Side-chain changes in a nanobody designed against a PIN family toxin

The target was the putative PIN family toxin of a bacterial toxin-antitoxin system, possibly a single domain of it. The site was mostly helical, with hydrophobic and acidic side chains close together. All structures and outcomes here were computed predictions, untested by experiment.

Target sequence: MTIAPKRKPVRVVVDTNVLISAILFGGNPERLLDLAEEGRIQLILSPEIIDEMKGVLMKKFGFDRNMVESVASFVQELSEMVVPSQKLKIIRRDADNRILECAIEGGASCIISGDKRHILPLKEFRGIKILSPSDFLKFMESEV

Starting nanobody (VHH) sequence: EVQLVESGGGLVQAGGSLRLSCVASGIGKFFRFTAWYRQPPGNERDWVATIYRRYVELADSVKGRFTVSRDNAKNTLYLQMNSLEPEDTATYYCWDAALKIWGQGTLVTVSS

Backbone model:
């Protein structure tokens, strides 16, 4: 008798731009939402990442408060929320340190980012893989 | 060129129902993250509902009375309005977040 292996979702943190792209524009970032709805990944978020997303939606995309809260509610429903206790100063752009802090607090295996200047060059942070959306999707196919 | 066209508005007595449609025309995929808004006469636009994938959120003032759905094959977004009240009187608009475009609106008038 062979019992199928029990699979736990891969715990991931996404940077703010990947999250916004997933919601508004599709492509590889949107595939991450599919994986989350299928239970293959568990998105991890923090209040700081949510607040950054809200700010970008309002300032860059012209969202009013109600639409911003609607997006936030959707994202929170799909995610596990954590409150980081640790403040880091690893990356020069301090907002990006909020991504690292969330990943540590939430026990993430991966950080998914399109930021070729600050986040992706780290490649790995304390055992946490840092991948682009496309590389993460390739990683998921090899992990079956 | 992409356009959103709302329809289904009209005059209805309090307690009545209307079904609004928002049809997208043009080339492309529509209605990824979309919303219904309304603008009462002489007032600002107010958010009514959001729809994205299977997620729907409604403003507190319309919960239990309005529902939102979409038909991707017809490129159409729907707003079913039941138990209408005079304060629901407004021009109703659909909005697509990714394209940042509004429809032209359809007027709903609810009389006592």
């Amino acid at each position: 008798m062979t019992i199928a292996p029990k699979r736990k979702p891969v715990r991931v943190v996404v940077d703010t731009n990947v999250l916004i792209s997933a919601i508004l524009f599709g492509g590889n970032p949107e595939r991450l939402l599919d994986l989350a709805e299928e239970g293959r990944i568990q998105l991890i978020l923090s209040p700081e990442i949510i607040d950054e997303m809200k700010g970008v939606l309002m300032k860059k995309f012209g969202f009013d408060r109600n639409m911003v809260e609607s997006v936030a509610s959707f994202v929170q429903e799909l995610s596990e929320m954590v409150v980081p206790s640790q403040k880091l100063k690893i990356i020069r752009r301090d907002a990006d340190n909020r991504i690292l802090e969330c990943a540590i607090e939430g026990g993430a295996s991966c950080i998914i980012s399109g930021d070729k200047r600050h986040i992706l060059p780290l490649k790995e942070f304390r055992g946490i893989k840092i991948l682009s959306p496309s590389d993460f999707l390739k990683f998921m196919e090899s992990e079956v | 060129e992409v356009q959103l066209v709302e329809s289904g508005g009209g005059l209805v007595q309090a307690g009545g129902s209307l079904r609004l449609s928002c049809v997208a025309s043009g080339i492309g995929k529509f209605f990824r993250f979309t919303a219904w808004y309304r603008q009462p006469p002489g007032n600002e636009r107010d958010w009514v509902a959001t729809i994205y994938r299977r997620y729907v959120e409604l403003a507190d003032s319309v919960k239990g009375r309005f529902t939102v759905s979409r038909d991707n094959a017809k490129n159409t977004l729907y707003l079913q309005m039941n138990s209408l009240e005079p304060e629901d009187t407004a021009t109703y608009y659909c909005w697509d977040a990714a394209l940042k475009i509004w429809g032209q609106g359809t007027l709903v008038t609810v009389s006592s």

Residues were numbered sequentially along each chain, without an antibody scheme. The starting binder met the target through all three CDR loops and framework residues Y37 and W47. Each mutant was made from the running best and compared with it.

With F33E, R53F and A98N in place, the binder was predicted to bind far worse. The mutant could not be placed reliably on the target. Before the changes, binder F33 in CDR1 had rested on target I23, M67 and V71, binder R53 in CDR2 had formed salt bridges with target E30, D34 and E37, and binder A98 in CDR3 had touched target F25. A charge on the hydrophobic patch and the loss of salt bridges were both plausible causes.

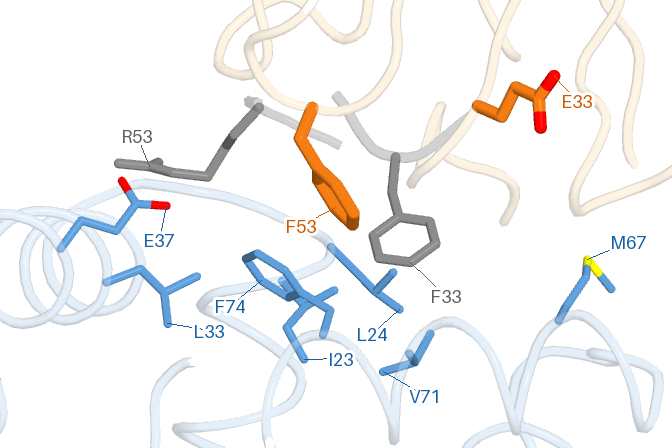
Binder R53F and F33E (old side chains gray, new ones orange) near target I23, E37, M67 and V71 (blue). Throughout, dashed lines are the polar contacts of just the one model drawn; the description keeps to bonds found in a majority of the models.

Carrying Y55N, the binder was expected to bind about as well as the running best. In CDR2, Y55 had lain against target S73, F74 and E77, whereas asparagine reached only F74. New packing by binder Y37 and R53 may have offset the loss.

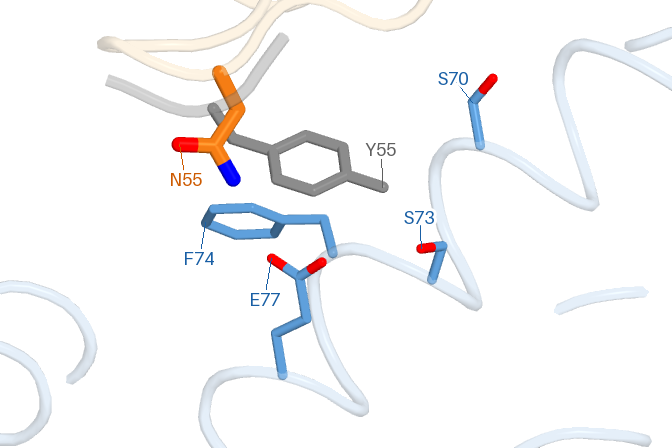
Binder Y55N beside target S70, S73, F74 and E77.

The R53F change alone decreased predicted affinity. Phenylalanine lay against target E30, L33 and F74 but could not replace the salt bridges, and binder T50 and Y52 lost hydrogen bonds. This suggested that the acidic helix favored a positive charge over a hydrophobic ring.

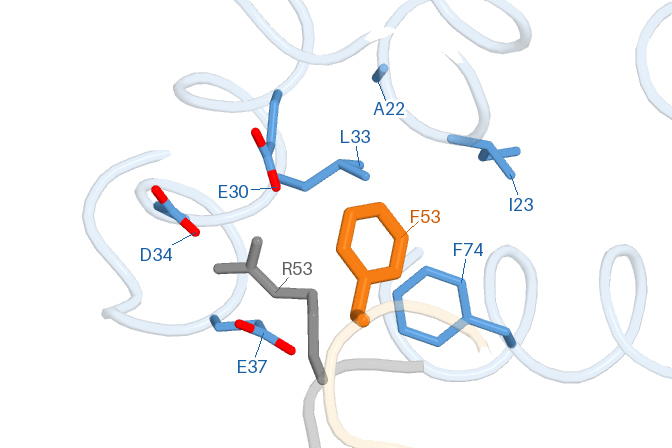
Binder R53F with target E30, L33, D34, E37 and F74.

Computed affinity after R32G, F33Q and Y55H stood far below that of the running best. No dependable complex emerged. The changes removed the side chain that paired binder R32 with target E30, put a polar amide opposite the hydrophobic patch and shrank the ring at position 55, with effects that could not be separated.

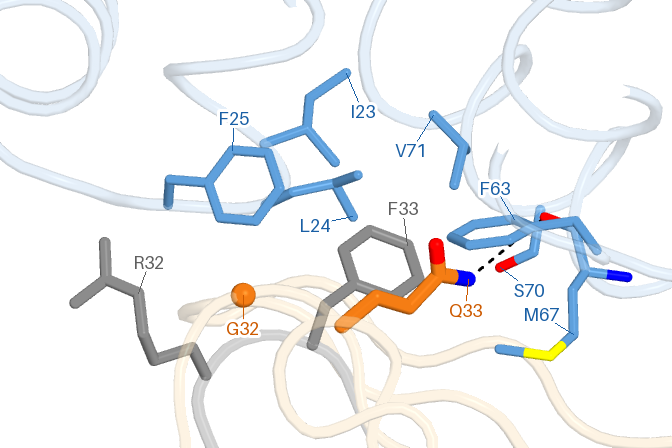
Binder F33Q and R32G near target I23, L24, M67 and V71.

Together, R32Y, Y52D and Y55L were predicted to weaken binding. Binder Y32 met target L24, F25 and G26, and its link to E30 became a hydrogen bond. Binder Y52 in CDR2 had hydrogen-bonded to the target A22 backbone and contacted I23, L33 and F74, but aspartate, probably ill suited to those nonpolar neighbors, only grazed I23. Binder L55 shifted onto target S70 and V71.

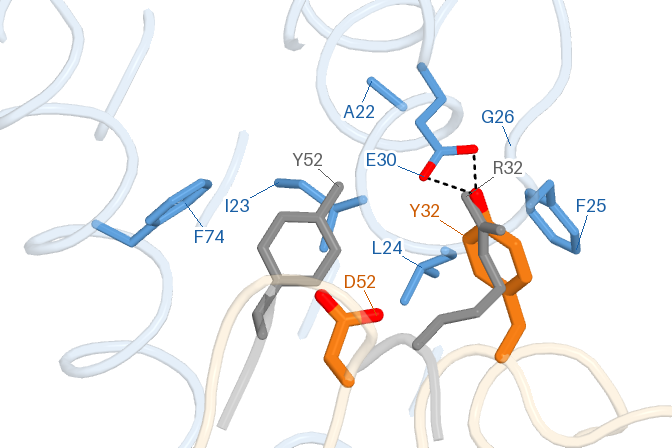
Binder R32Y and Y52D with target A22, I23, F25 and E30.

With F33R and W95H in place, modelled binding was far weaker. The binder's position became uncertain. Its CDR3 residue W95 had only brushed target M67, so replacing the well-packed F33 with a charged residue seemed the likelier cause, although neither change was isolated.

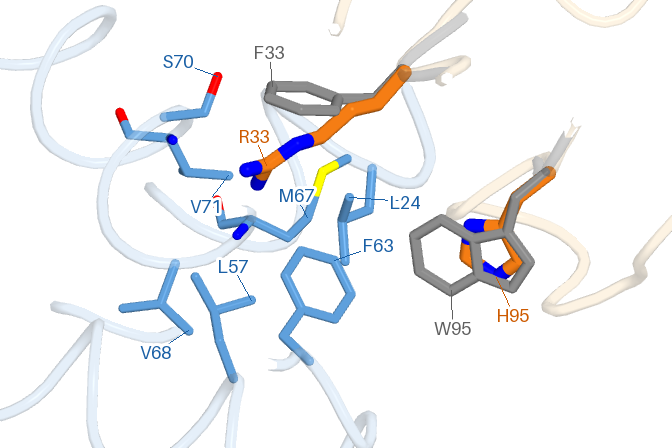
Binder F33R and W95H, overlaid on the earlier design's pose, near target F63, M67 and V71.

Carrying F33E and A97F, the binder was predicted to bind far worse than the running best. No reliable arrangement was found. Burying glutamate among nonpolar residues is generally costly, and a ring at CDR3 position 97 may have crowded target F63, which alanine had already touched.

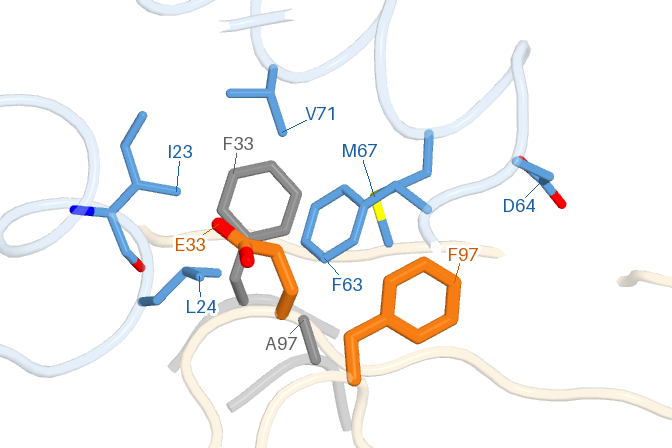
Binder F33E and A97F near target I23, F63, M67 and V71.

The Y55F change greatly increased predicted affinity, and this mutant replaced the starting design as the running best. Phenylalanine kept the contacts with target S73, F74 and E77, while binder F33 also reached target F74. Removing the hydroxyl may have made the ring easier to bury, but such similar contacts did not explain the size of the gain.

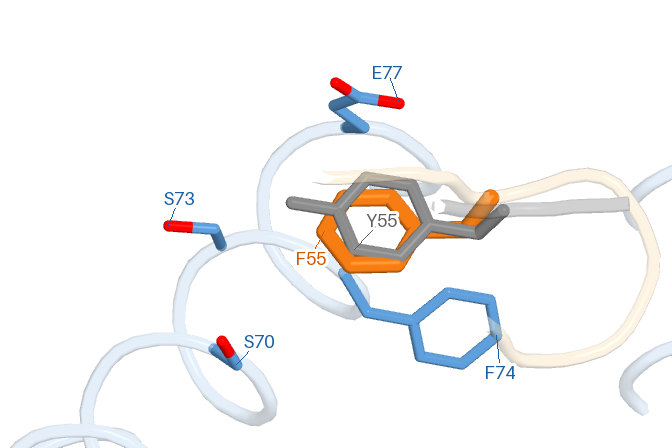
Binder Y55F beside target S70, S73, F74 and E77.

Expected affinity after Y52R and F55L stood far below that of the running best. The mutant had no trustworthy placement. Both replaced rings had lain against target F74, and arginine brought a charge near target I23 and L33, so the pair may have disrupted hydrophobic packing by CDR2.

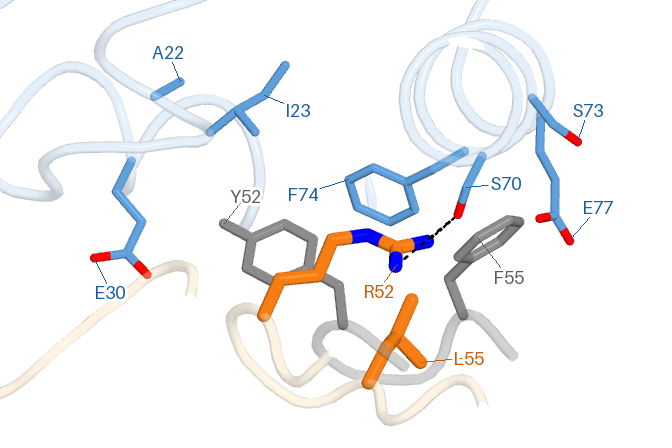
Binder Y52R and F55L near target I23, S73, F74 and E77.

In combination, R32Y and F55V were predicted to weaken binding greatly. Binder Y32 traded the salt bridge for hydrogen bonds to target E30 and the A22 backbone, with added packing nearby. Binder V55 retained only target F74, and binder T50 lost its hydrogen bond to target S70. The new contacts apparently did not offset the losses.

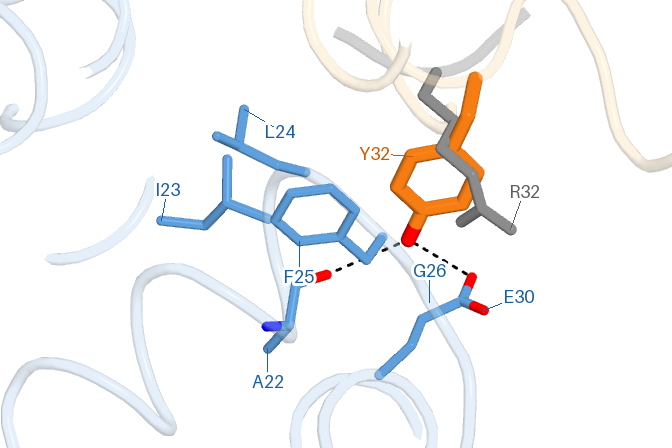
Binder R32Y with target A22, I23, L24, G26 and E30.

With R54K and E57T in CDR2, the binder was expected to bind worse. Neither residue at position 54 held a steady target contact. Binder E57 had hydrogen-bonded to target S70, whereas the shorter threonine only skimmed S70 and S73. Lost reach was a possible cause, though an indirect effect of R54K was not excluded.

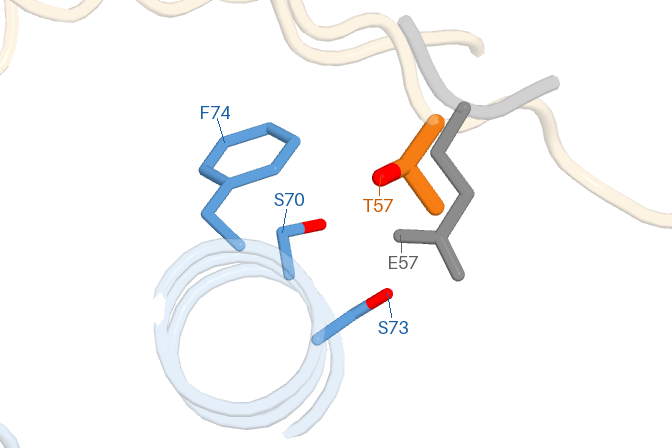
Binder E57T beside target S70, S73 and F74.

Carrying A35V, Y52F and R54S, the binder was modelled as binding far worse than the running best. Binder V35 in CDR1 made fuller contact with target M67, and binder S54 scarcely reached target E37. Binder F52 kept the ring's packing but lost the hydrogen bond to target A22. Binder F33 also lost contact with target M67, S70 and F74, suggesting a disturbed fit that no single change could be shown to cause.

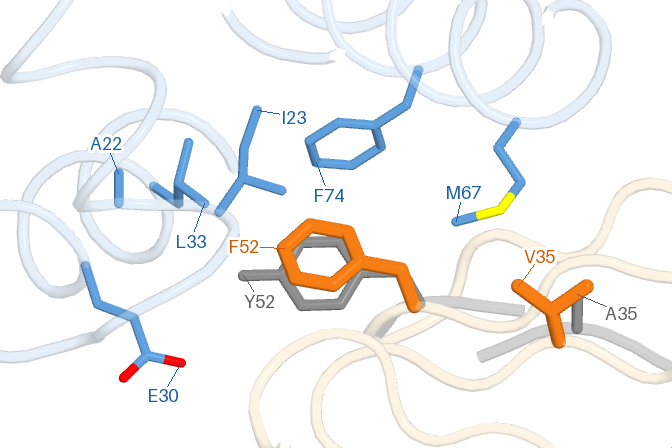
Binder Y52F and A35V with target A22, I23, M67 and F74.

The Y52A, F55I and E57N changes decreased computed affinity. Binder A52 kept only target F74, binder I55 met target F74, E77 and L78, and binder N57 lacked the hydrogen bond to target S70. A new salt bridge from binder R54 to target E37 apparently did not compensate for the smaller side chains.

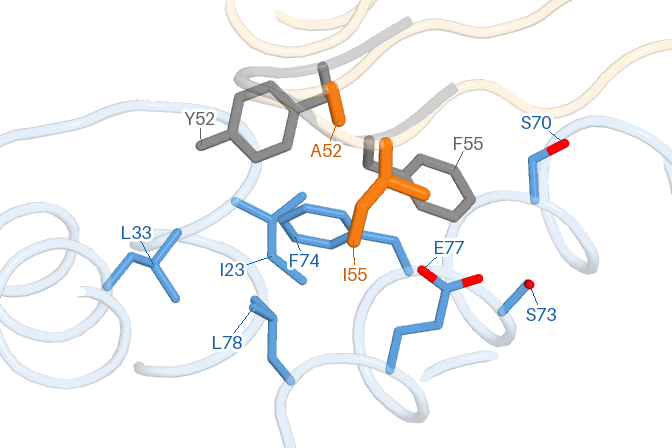
Binder F55I and Y52A with target I23, F74, E77 and L78.

Predicted affinity after Y52F, F55S and K100R stood below that of the running best. Binder F52 lacked the bond to target A22, and binder S55 hardly reached target F74; either loss may have contributed. In CDR3, R100 still lay against target F61, but hydrogen-bonded to the backbone of target K60 instead of F61.

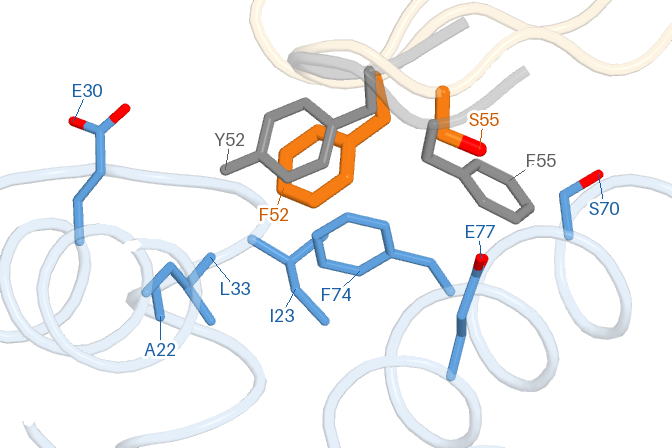
Binder Y52F and F55S with target A22, L33, F74 and E77.

Together, Y52V, A98R and K100Q were predicted to strengthen binding, and all were carried forward. Binder V52 retained only target F74, and binder Q100 gave up the hydrogen bond to target F61. Where binder A98 had simply touched target L24, arginine added hydrogen bonds to the target A22 and I23 backbones and a salt bridge with E30. It may have taken over the polar role of Y52 in space freed by valine, but no mutant isolated its contribution.

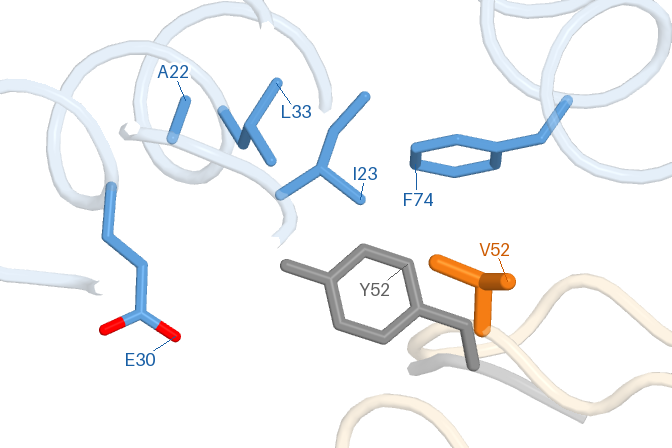
Binder Y52V with target A22, I23, E30, L33 and F74.

With F33R and R53Y in place, the binder was predicted to bind far worse. Its placement was unresolved. Binder F33 had nestled among target I23, L24, F63, M67 and V71, and binder R53 had faced the acidic helix, so the mutant probably gained a charge in an unsuitable place and lost one in a suitable place.

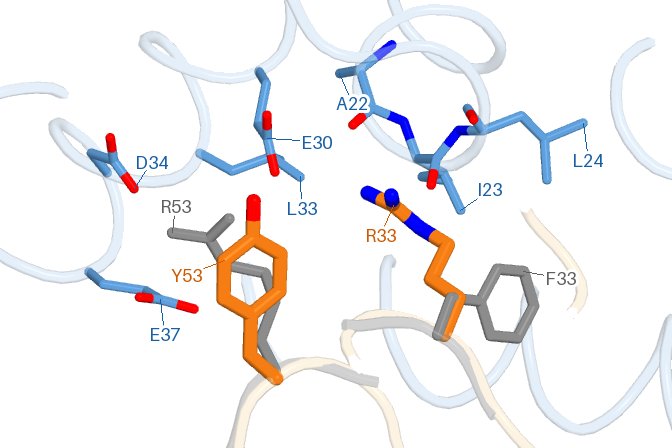
Binder F33R and R53Y, overlaid on the earlier design's pose, near target I23, L24, E30, D34 and E37.

Carrying R53Y and R98E, the binder was expected to bind worse than the running best. Binder Y53 hydrogen-bonded to target D34 and E37 but made no salt bridges. Binder E98 lost the backbone bonds and the pairing with target E30, and touched only target F25. Removing positive charge and adding negative charge near an acidic surface was a likely explanation.

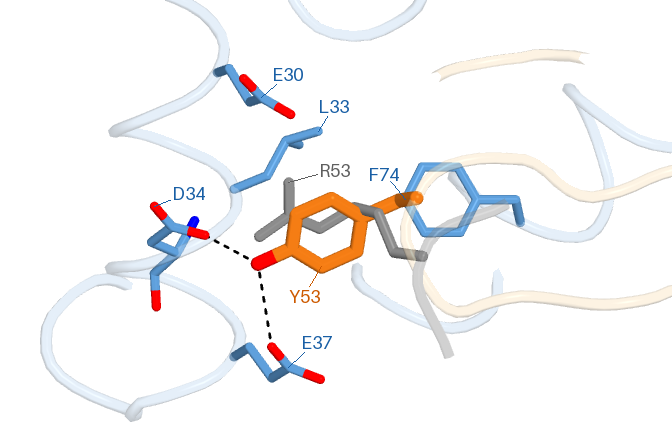
Binder R53Y with target E30, L33, D34, E37 and F74.

The E57M and A97G changes increased predicted affinity, and both were kept. Binder M57 lay against target S70 instead of hydrogen-bonding to it. Binder position 97 remained in marginal contact, while neighboring R98 gained packing against target F25. Shedding a negative charge or loosening CDR3 may have helped, but the contacts did not distinguish these possibilities.

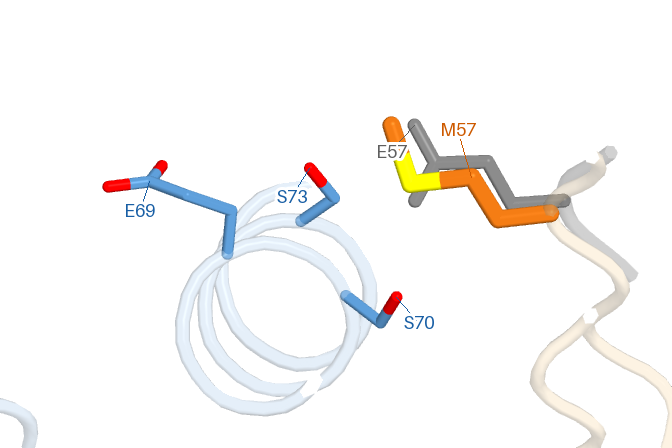
Binder E57M beside target E69, S70 and S73.

The best design overall carried Y52V, Y55F, E57M, A97G, A98R and K100Q. It was predicted to bind far better than the starting design, and its interface was modelled with confidence.

Final sequence: EVQLVESGGGLVQAGGSLRLSCVASGIGKFFRFTAWYRQPPGNERDWVATIVRRFVMLADSVKGRFTVSRDNAKNTLYLQMNSLEPEDTATYYCWDGRLQIWGQGTLVTVSS

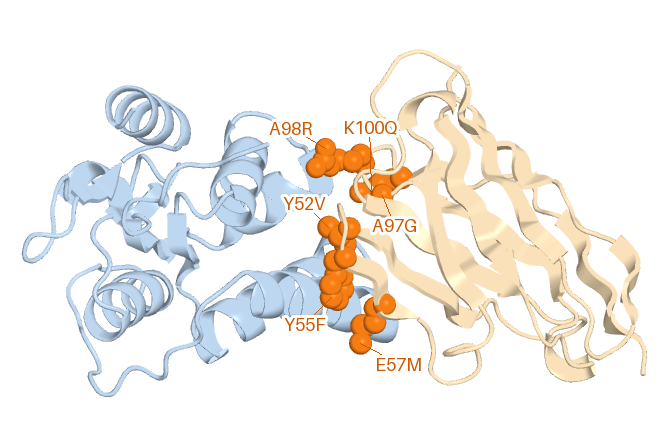
The whole final complex, with the target pale blue, the binder pale orange and side chains that differ from the start as orange spheres.

The predictions favored a hydrophobic anchor with positive charges beside it. Binder F33 covered target I23, L24, F63, M67 and V71, and every mutant with a polar or charged residue there lost its reliable placement, although each also carried other changes. Arginine was favored at binder position 53, opposite target E30, D34 and E37. In the best design, binder R32 and R98 also paired with target E30, and R98 bonded to the target backbone. A small valine at position 52 was favored in that company, whereas other replacements of Y52, all made without R98, appeared only in mutants predicted to bind worse.

Along the target helix bearing S70 and F74, the predictions favored phenylalanine at binder position 55 and, together with G97, methionine at 57. Binder Y37, W47 and T50 supplied supporting contacts but were never varied. The choices to avoid, by these predictions, were polar or charged residues at binder position 33, aromatic replacements for R53, smaller substitutes for F55, and combinations that removed positive charge from positions 32 or 98.